# Nanobody variants against a bacterial toxin-antitoxin protein

The target is the cytotoxic translational repressor of a bacterial toxin-antitoxin stability system.

Target sequence: MVFYDEDIKNDIKKGVLPQQIARLFVHAFQALDQTGDLNLFDIKKLKTSSSDEFYRLRKGKYRAIFTMSGRDFYVHAITKRGEVYRKWP

Starting nanobody, numbered sequentially along the chain: QGQLVESGGGLVQPGGSLRLSCADAGSISSDNDMAWYRQAPGKERELVARITLLGETVYADFVKGRFTISRDNAKSTLYLQMNSLKPEDTAMYYCARFWLRRYTKRVYWGQGTRVTVSA

Predicted complex (target, then binder):
Amino acid sequence: MVFYDEDIKNDIKKGVLPQQIARLFVHAFQALDQTGDLNLFDIKKLKTSSSDEFYRLRKGKYRAIFTMSGRDFYVHAITKRGEVYRKWP
Amino acid sequence: QGQLVESGGGLVQPGGSLRLSCADAGSISSDNDMAWYRQAPGKERELVARITLLGETVYADFVKGRFTISRDNAKSTLYLQMNSLKPEDTAMYYCARFWLRRYTKRVYWGQGTRVTVSA
Repeated sequence: MVFYDEDIKNDIKKGVLPQQIARLFVHAFQALDQTGDLNLFDIKKLKTSSSDEFYRLRKGKYRAIFTMSGRDFYVHAITKRGEVYRKWP
Repeated sequence: QGQLVESGGGLVQPGGSLRLSCADAGSISSDNDMAWYRQAPGKERELVARITLLGETVYADFVKGRFTISRDNAKSTLYLQMNSLKPEDTAMYYCARFWLRRYTKRVYWGQGTRVTVSA
């Protein structure tokens, strides 16, 4: 199951995150949810001092920051590359 | 507030059709991920169909093109058009809304509507 943070929804509504870009990530997470195969996309584990395992999925100028719990994908942010994470590694 | 109210269930013969509705009776935004789930007696609740925050749809394999999920944002209503119904489709059908807040998954469930497919 894929869960998107409320901030992502708000960014789409405000036009900060273009719908075309958001759709690319939604399709990617749907494929991950169906297959469980992280190798389908440009995914790397982030180095962090947190006990949680954070990952990033890259598409062009954008990346999604996510975690996994069981079979669930928790998408915390979708932002341009090089932007400072609010509170993510 | 934020209640989801399902309707449109009932008794139908095999091969028949039903249209389930899920009204958002609260002030909750209609731009969320939503889904239909079902639960038959003695079984685990299972996904039937999902519509994403961008309107993309996903169906469980058992649907096999028989059901269509849709959303009317102007009416804040989620639908499930169910065609070619089979006895196996007999279950309580639940509407649900999903999101993530502060690392925690959030789910609102409706109370459910009963669908019975029987001769």

All structures and changes in binding here are computed predictions, not measurements.

## Variant 1

Problem: The starting nanobody is the first incumbent, the design to beat. How does it respond to S29→N/L54→H, in its binding loops CDR1 and CDR2?

Solution: The pair is predicted to be severely damaging and is dropped. S29 only grazes target K13, whereas L54 nestles among target I12, A22, R23 and V26. Polar histidine may suit that largely nonpolar patch poorly, but the variant yields no reliable structure, and neither edit is isolated.

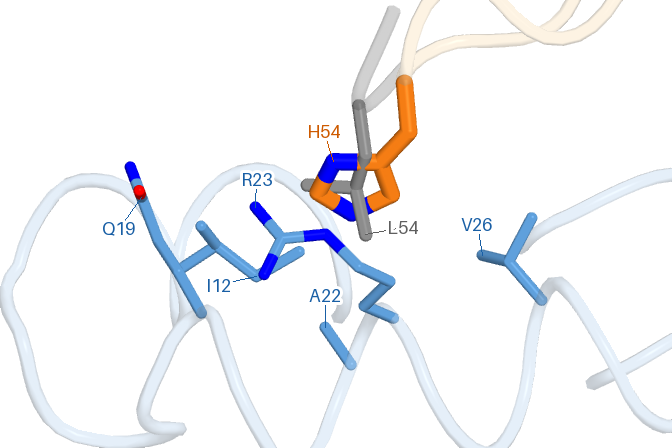
L54→H by target I12, A22, R23 and V26, with the old side chain gray, the new one orange and target residues blue. Each close-up shows one of several predicted models, with close polar atoms joined by dashes; a bond that most other predictions lack is treated as absent in the text.

## Variant 2

Problem: What does Y103→F do in CDR3?

Solution: It is predicted to be tolerated, without displacing the incumbent. Both rings rest against target F54, H76 and W88, so the tyrosine hydroxyl appears dispensable.

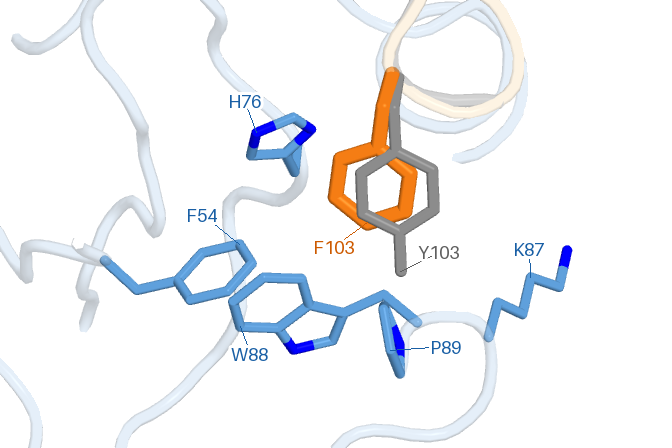
Y103→F beside target F54, H76 and W88.

## Variant 3

Problem: W99→T/Y103→G removes two aromatic side chains from CDR3. What follows?

Solution: Predicted affinity is about the same, and the incumbent stays. Threonine loses tryptophan's hydrogen bond and packing with target E6, while glycine gives up the ring's packing against target F54, H76 and W88. Despite their contacts, neither large side chain seems essential.

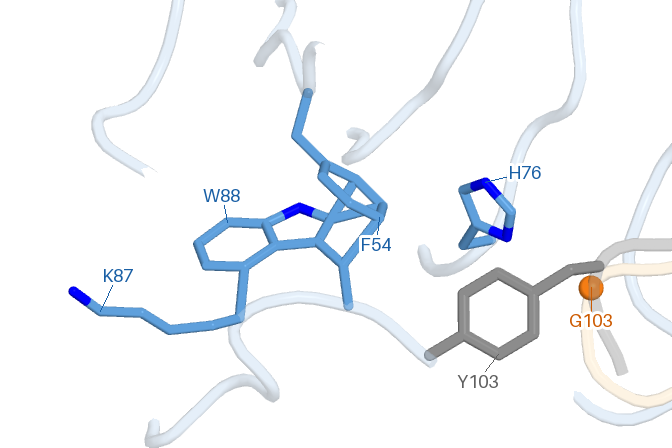
Y103→G beside target F54, H76 and W88.

## Variant 4

Problem: How does L100→H in CDR3 compare with the incumbent?

Solution: It is a far poorer predicted binder and is discarded. L100 lies against target F3, Y4, D5, Y74 and H76, and its backbone hydrogen-bonds to that of target Y4 and E6. The variant cannot be placed reliably, but a rigid, polar ring plausibly fits this aromatic-rich surface less well than leucine.

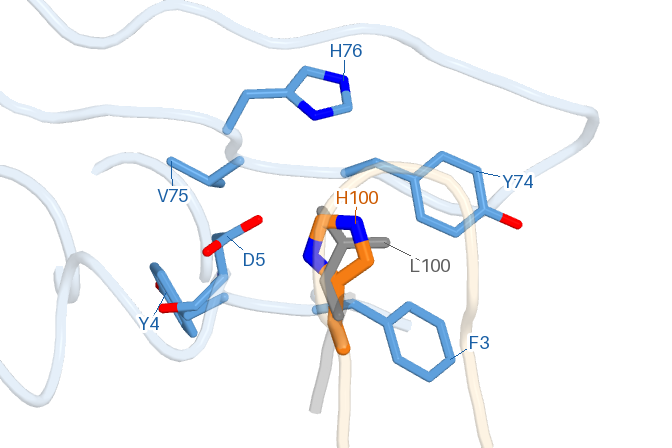
L100→H among target F3, Y4, Y74 and H76.

## Variant 5

Problem: What is the effect of E56→V in CDR2?

Solution: The edit is expected to enhance affinity, making this the new incumbent. Glutamate's salt bridge to target R23 and hydrogen bond to target H27 give way to nonpolar contact with target V26. Nearby contacts shift too, with binder L53 gaining target I12 and V26 while binder T52 and L54 lose their packing on the latter. The rearranged hydrophobic contacts may outweigh polar bonds that must compete with water.

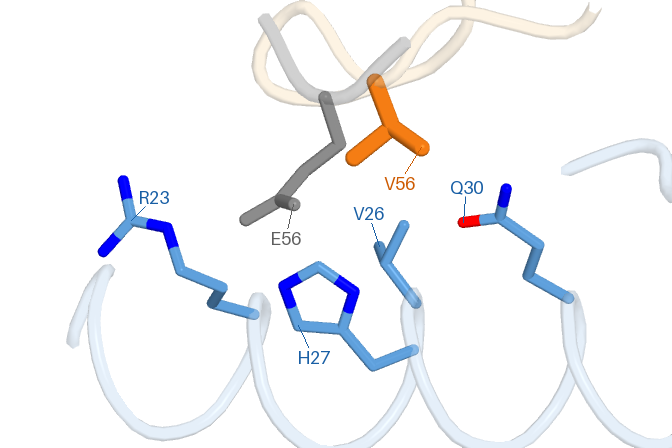
E56→V near target R23, V26 and H27.

## Variant 6

Problem: How does L53→I/Y103→Q, spanning CDR2 and CDR3, fare?

Solution: This poorer predicted binder leaves the incumbent in place. Isoleucine keeps target Y4 and V26 but loses K9 and I12. Glutamine meets target H76 and W88 instead of F54, H76 and P89. Since position 103 accepts other replacements, isoleucine's different branching is the likelier cause, though it is not tested alone.

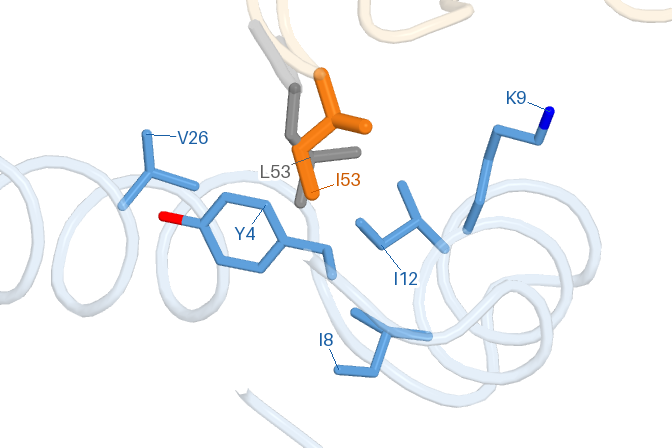
L53→I among target Y4, K9, I12 and V26.

## Variant 7

Problem: What happens with L100→R in CDR3?

Solution: Arginine is expected to reduce affinity sharply and is not kept. No trustworthy model shows what replaces leucine's contacts with target F3, Y4, D5 and Y74. As with histidine, a polar group may be costly on this surface.

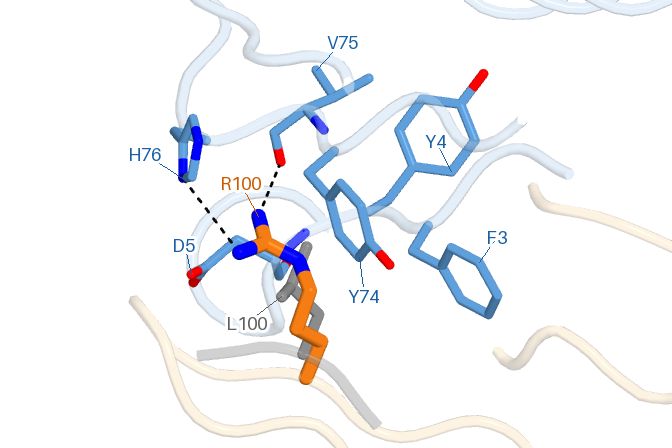
L100→R among target F3, Y4, D5 and Y74.

## Variant 8

Problem: Where does T52→M/Y103→G, in CDR2 and CDR3, stand against the incumbent?

Solution: The pair is predicted to be advantageous, and both edits carry forward. Position 52 trades a glancing contact with target V26 for one with target V2. Glycine sheds tyrosine's packing against target F54, H76 and P89, only brushing H76. These contacts do not explain the gain, and neither edit can be credited alone.

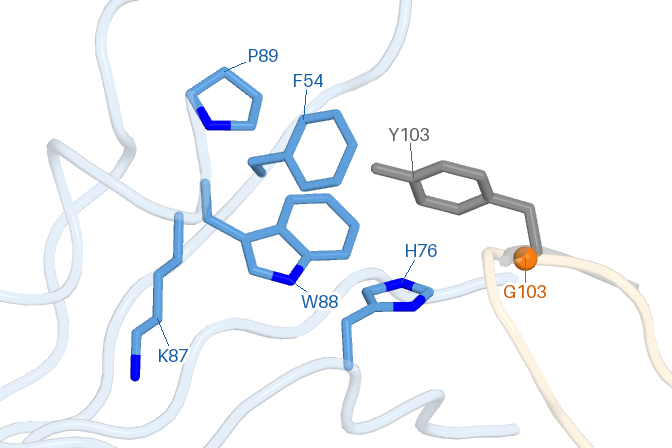
Y103→G beside target F54, H76 and P89.

## Variant 9

Problem: R50→K exchanges one positive CDR2 residue for another. What results?

Solution: The exchange is predicted to be damaging, so R50 stays. Lysine retains contact with target M1 and the hydrogen bond to the target V2 backbone, but misses target F3. Binder L53 also loses target K9. Arginine's reach and flat guanidinium group seem to matter beyond its charge.

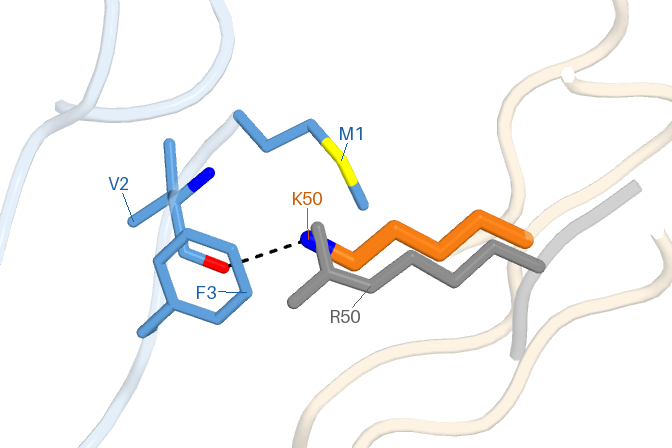
R50→K beside target M1, V2 and F3.

## Variant 10

Problem: What does S29→E/W99→V, in CDR1 and CDR3, do?

Solution: It gives a better predicted binder, which becomes the incumbent. Glutamate forms a salt bridge with target K13, which serine only skims, and valine maintains tryptophan's contact with target E6. Binder D31 gains packing against target K9, while binder R101 loses a salt bridge to target D7. The new charge pair is a plausible contributor, but the edits are not separated.

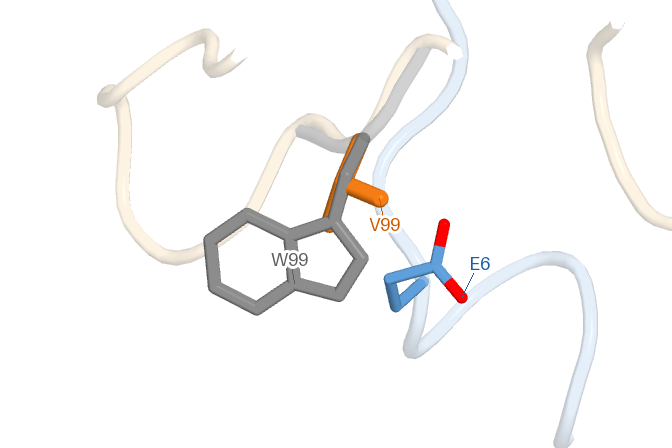
W99→V next to target E6.

## Variant 11

Problem: How does the incumbent respond to D31→Y/L100→R, in CDR1 and CDR3?

Solution: The combination is predicted to be highly damaging and is rejected. Tyrosine lies along target K9, I12 and K13 but forfeits aspartate's salt bridge to K13. Arginine keeps the backbone bond to target E6 and adds a hydrogen bond to target H76, yet loses target Y4 and D5. Variant 7 suggests that L100→R could be enough to explain the drop.

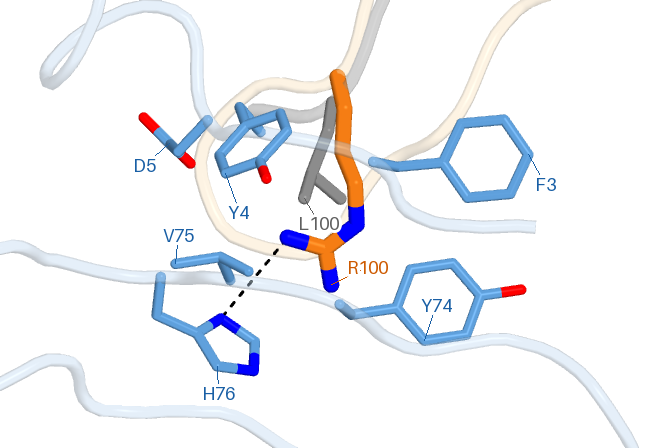
L100→R among target F3, Y4, Y74 and H76.

## Variant 12

Problem: What comes of L54→Q/R102→W, in CDR2 and CDR3?

Solution: These edits are expected to reduce affinity, and neither is retained. Leucine's packing against target I12, Q19, A22 and R23 shrinks to A22 with glutamine. Tryptophan preserves the backbone hydrogen bond to target D5 but removes both packing and charge repulsion with target K87. Binder E29 also loses its salt bridge. Together with variant 1, this suggests, without isolating it, a nonpolar preference at position 54.

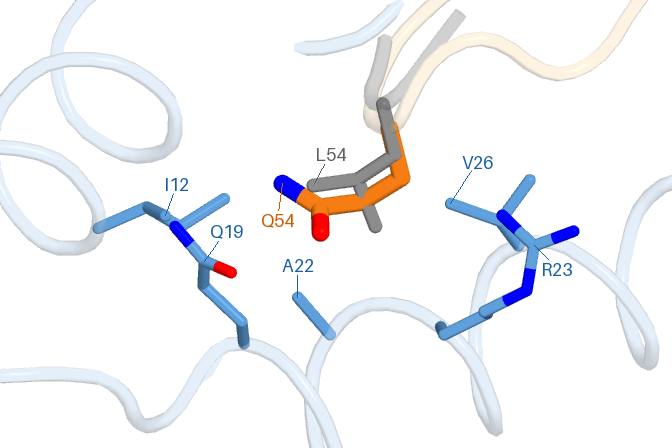
L54→Q among target I12, Q19, A22 and R23.

## Variant 13

Problem: How does R101→S in CDR3 affect the design?

Solution: Serine is predicted to be tolerated, with the incumbent unchanged. Arginine leans on target E6, whereas serine makes only faint contact with target D5. The long, positive side chain apparently adds little here, even beside acidic residues.

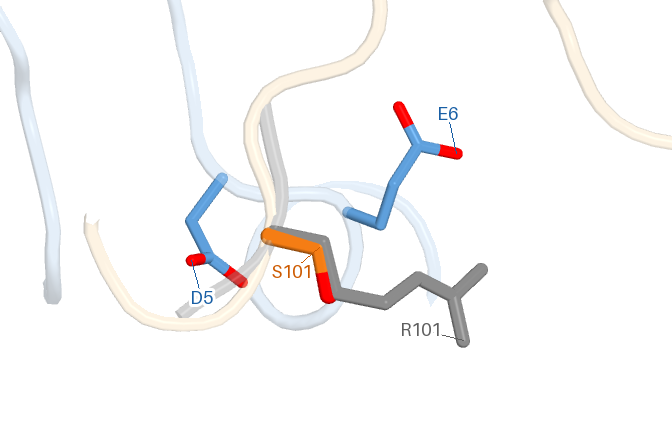
R101→S near target D5 and E6.

## Variant 14

Problem: What is the outcome of L100→N/G103→S, both in CDR3?

Solution: The variant is a poorer predicted binder and is set aside. Asparagine holds target F3 and the backbone bond to target E6, but releases target Y4, D5 and Y74. Serine makes no lasting contact where glycine had only marginal ones. Lost packing at position 100 is the likelier cause, consistent with the other polar replacements there.

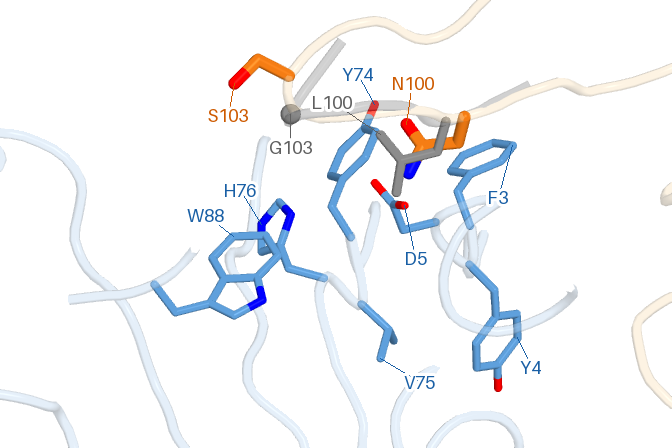
L100→N/G103→S with target F3, Y4, Y74, H76 and W88.

## Variant 15

Problem: How does D31→R/R50→V, in CDR1 and CDR2, compare?

Solution: It is expected to reduce affinity greatly, so the incumbent stands. Arginine brings positive charge toward target K9 and K13, and the salt bridges from binder positions 29 and 31 vanish. Valine still meets target M1 but loses target F3 and the hydrogen bond to the target V2 backbone. Either edit, or both, could be responsible.

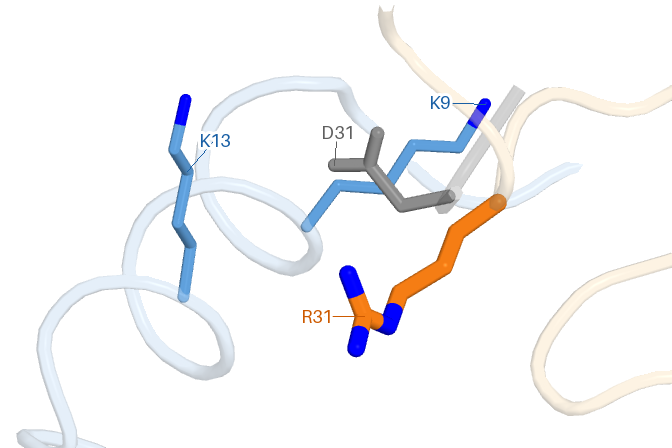
D31→R near target K9 and K13.

## Variant 16

Problem: What follows from E29→Y/L53→V, in CDR1 and CDR2?

Solution: The pair is predicted to be tolerated but is not adopted. Tyrosine gives up the salt bridge to target K13, and valine keeps target Y4 while losing K9, I12 and V26. The contacts do not explain the unchanged result, which cautions against crediting that bridge alone in variant 10 or blaming branching alone in variant 6.

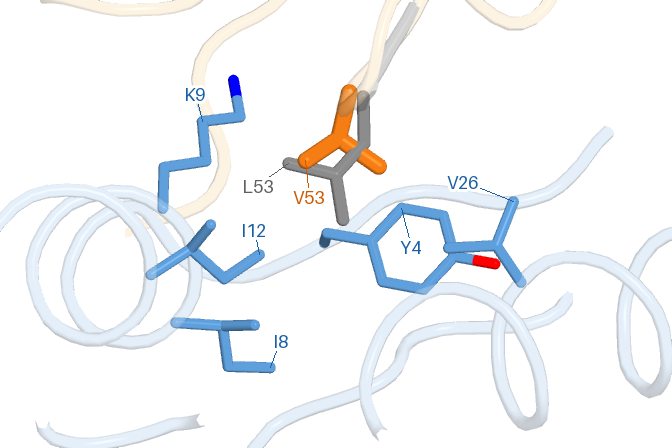
L53→V among target Y4, K9, I12 and V26.

## Variant 17

Problem: What does R50→F/L53→A do within CDR2?

Solution: A much poorer predicted binder results, and both edits are dropped. Phenylalanine covers target M1 and F3 but cannot supply arginine's hydrogen bond to the target V2 backbone. Alanine scarcely reaches target Y4 and V26, and binder E29 loses its salt bridge. New bonds from binder D33 to target Y4 and K9 apparently cannot compensate, though each edit's share is unknown.

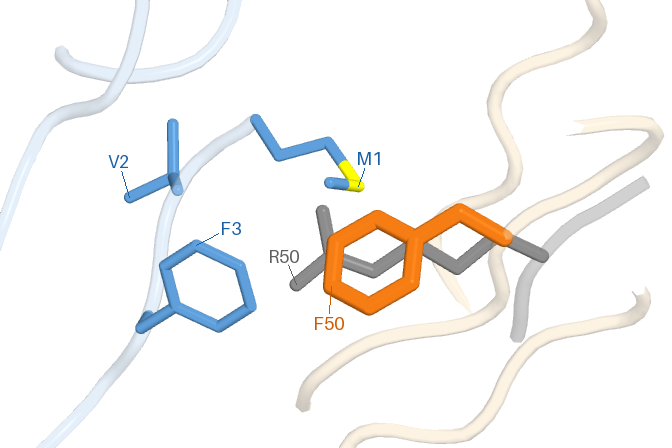
R50→F beside target M1, V2 and F3.

## Variant 18

Problem: How does D31→Q/L100→V, in CDR1 and CDR3, fare?

Solution: Expected affinity hardly changes, and the incumbent remains. Glutamine stays against target K9 without the salt bridge to target K13. Valine keeps target F3, D5 and the backbone bond to E6, but loses target Y4 and Y74. Asparagine loses those too, so nonpolar character may matter more at position 100 than any individual contact.

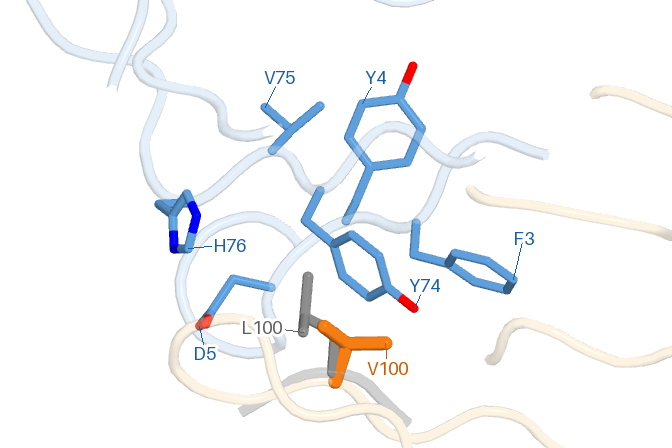
L100→V among target F3, Y4, D5 and Y74.

## The resulting design

The best design overall is variant 10, a far better predicted binder than the start, with a confidently modelled interface. It carries S29→E/T52→M/E56→V/W99→V/Y103→G.

Final sequence: QGQLVESGGGLVQPGGSLRLSCADAGSIESDNDMAWYRQAPGKERELVARIMLLGVTVYADFVKGRFTISRDNAKSTLYLQMNSLKPEDTAMYYCARFVLRRGTKRVYWGQGTRVTVSA

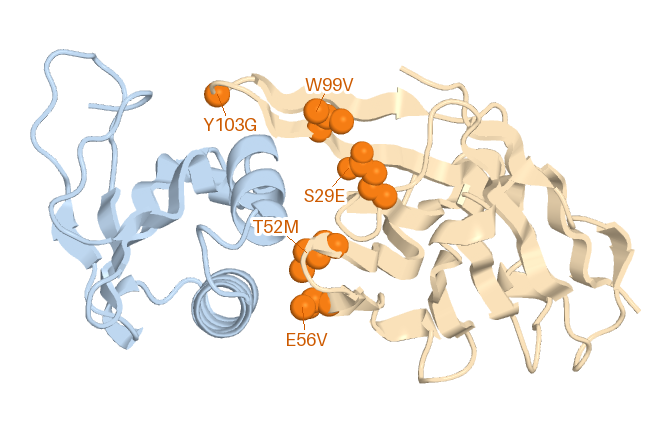
The final complex, with the target pale blue, the binder pale orange and side chains that differ from the start as orange spheres.

## What this target wants from a binder

The predictions favor a close fit to the target's N-terminal strand. Binder position 100 suits an aliphatic residue, leucine or valine, lying against target F3 with its backbone bonded to target E6. Position 50 suits arginine, which combines packing against target M1 and F3 with a hydrogen bond to the target V2 backbone. Binder F98 and K105 also contact this strand but are never varied.

On the target's helices, the favored binder residues are nonpolar: L53, L54 and V56 cover the patch around target I12, A22 and V26. Acidic residues at binder positions 29 and 31 complement target K13, although either salt bridge can be spared. Positions 99, 101 and 103 appear not to need large side chains.

The predictions most clearly disfavor polar or charged residues at binder position 100 and replacement of R50, even by lysine. On the weaker evidence of paired edits, they also argue against polar residues at 54, alanine or isoleucine at 53, and positive charge at 31.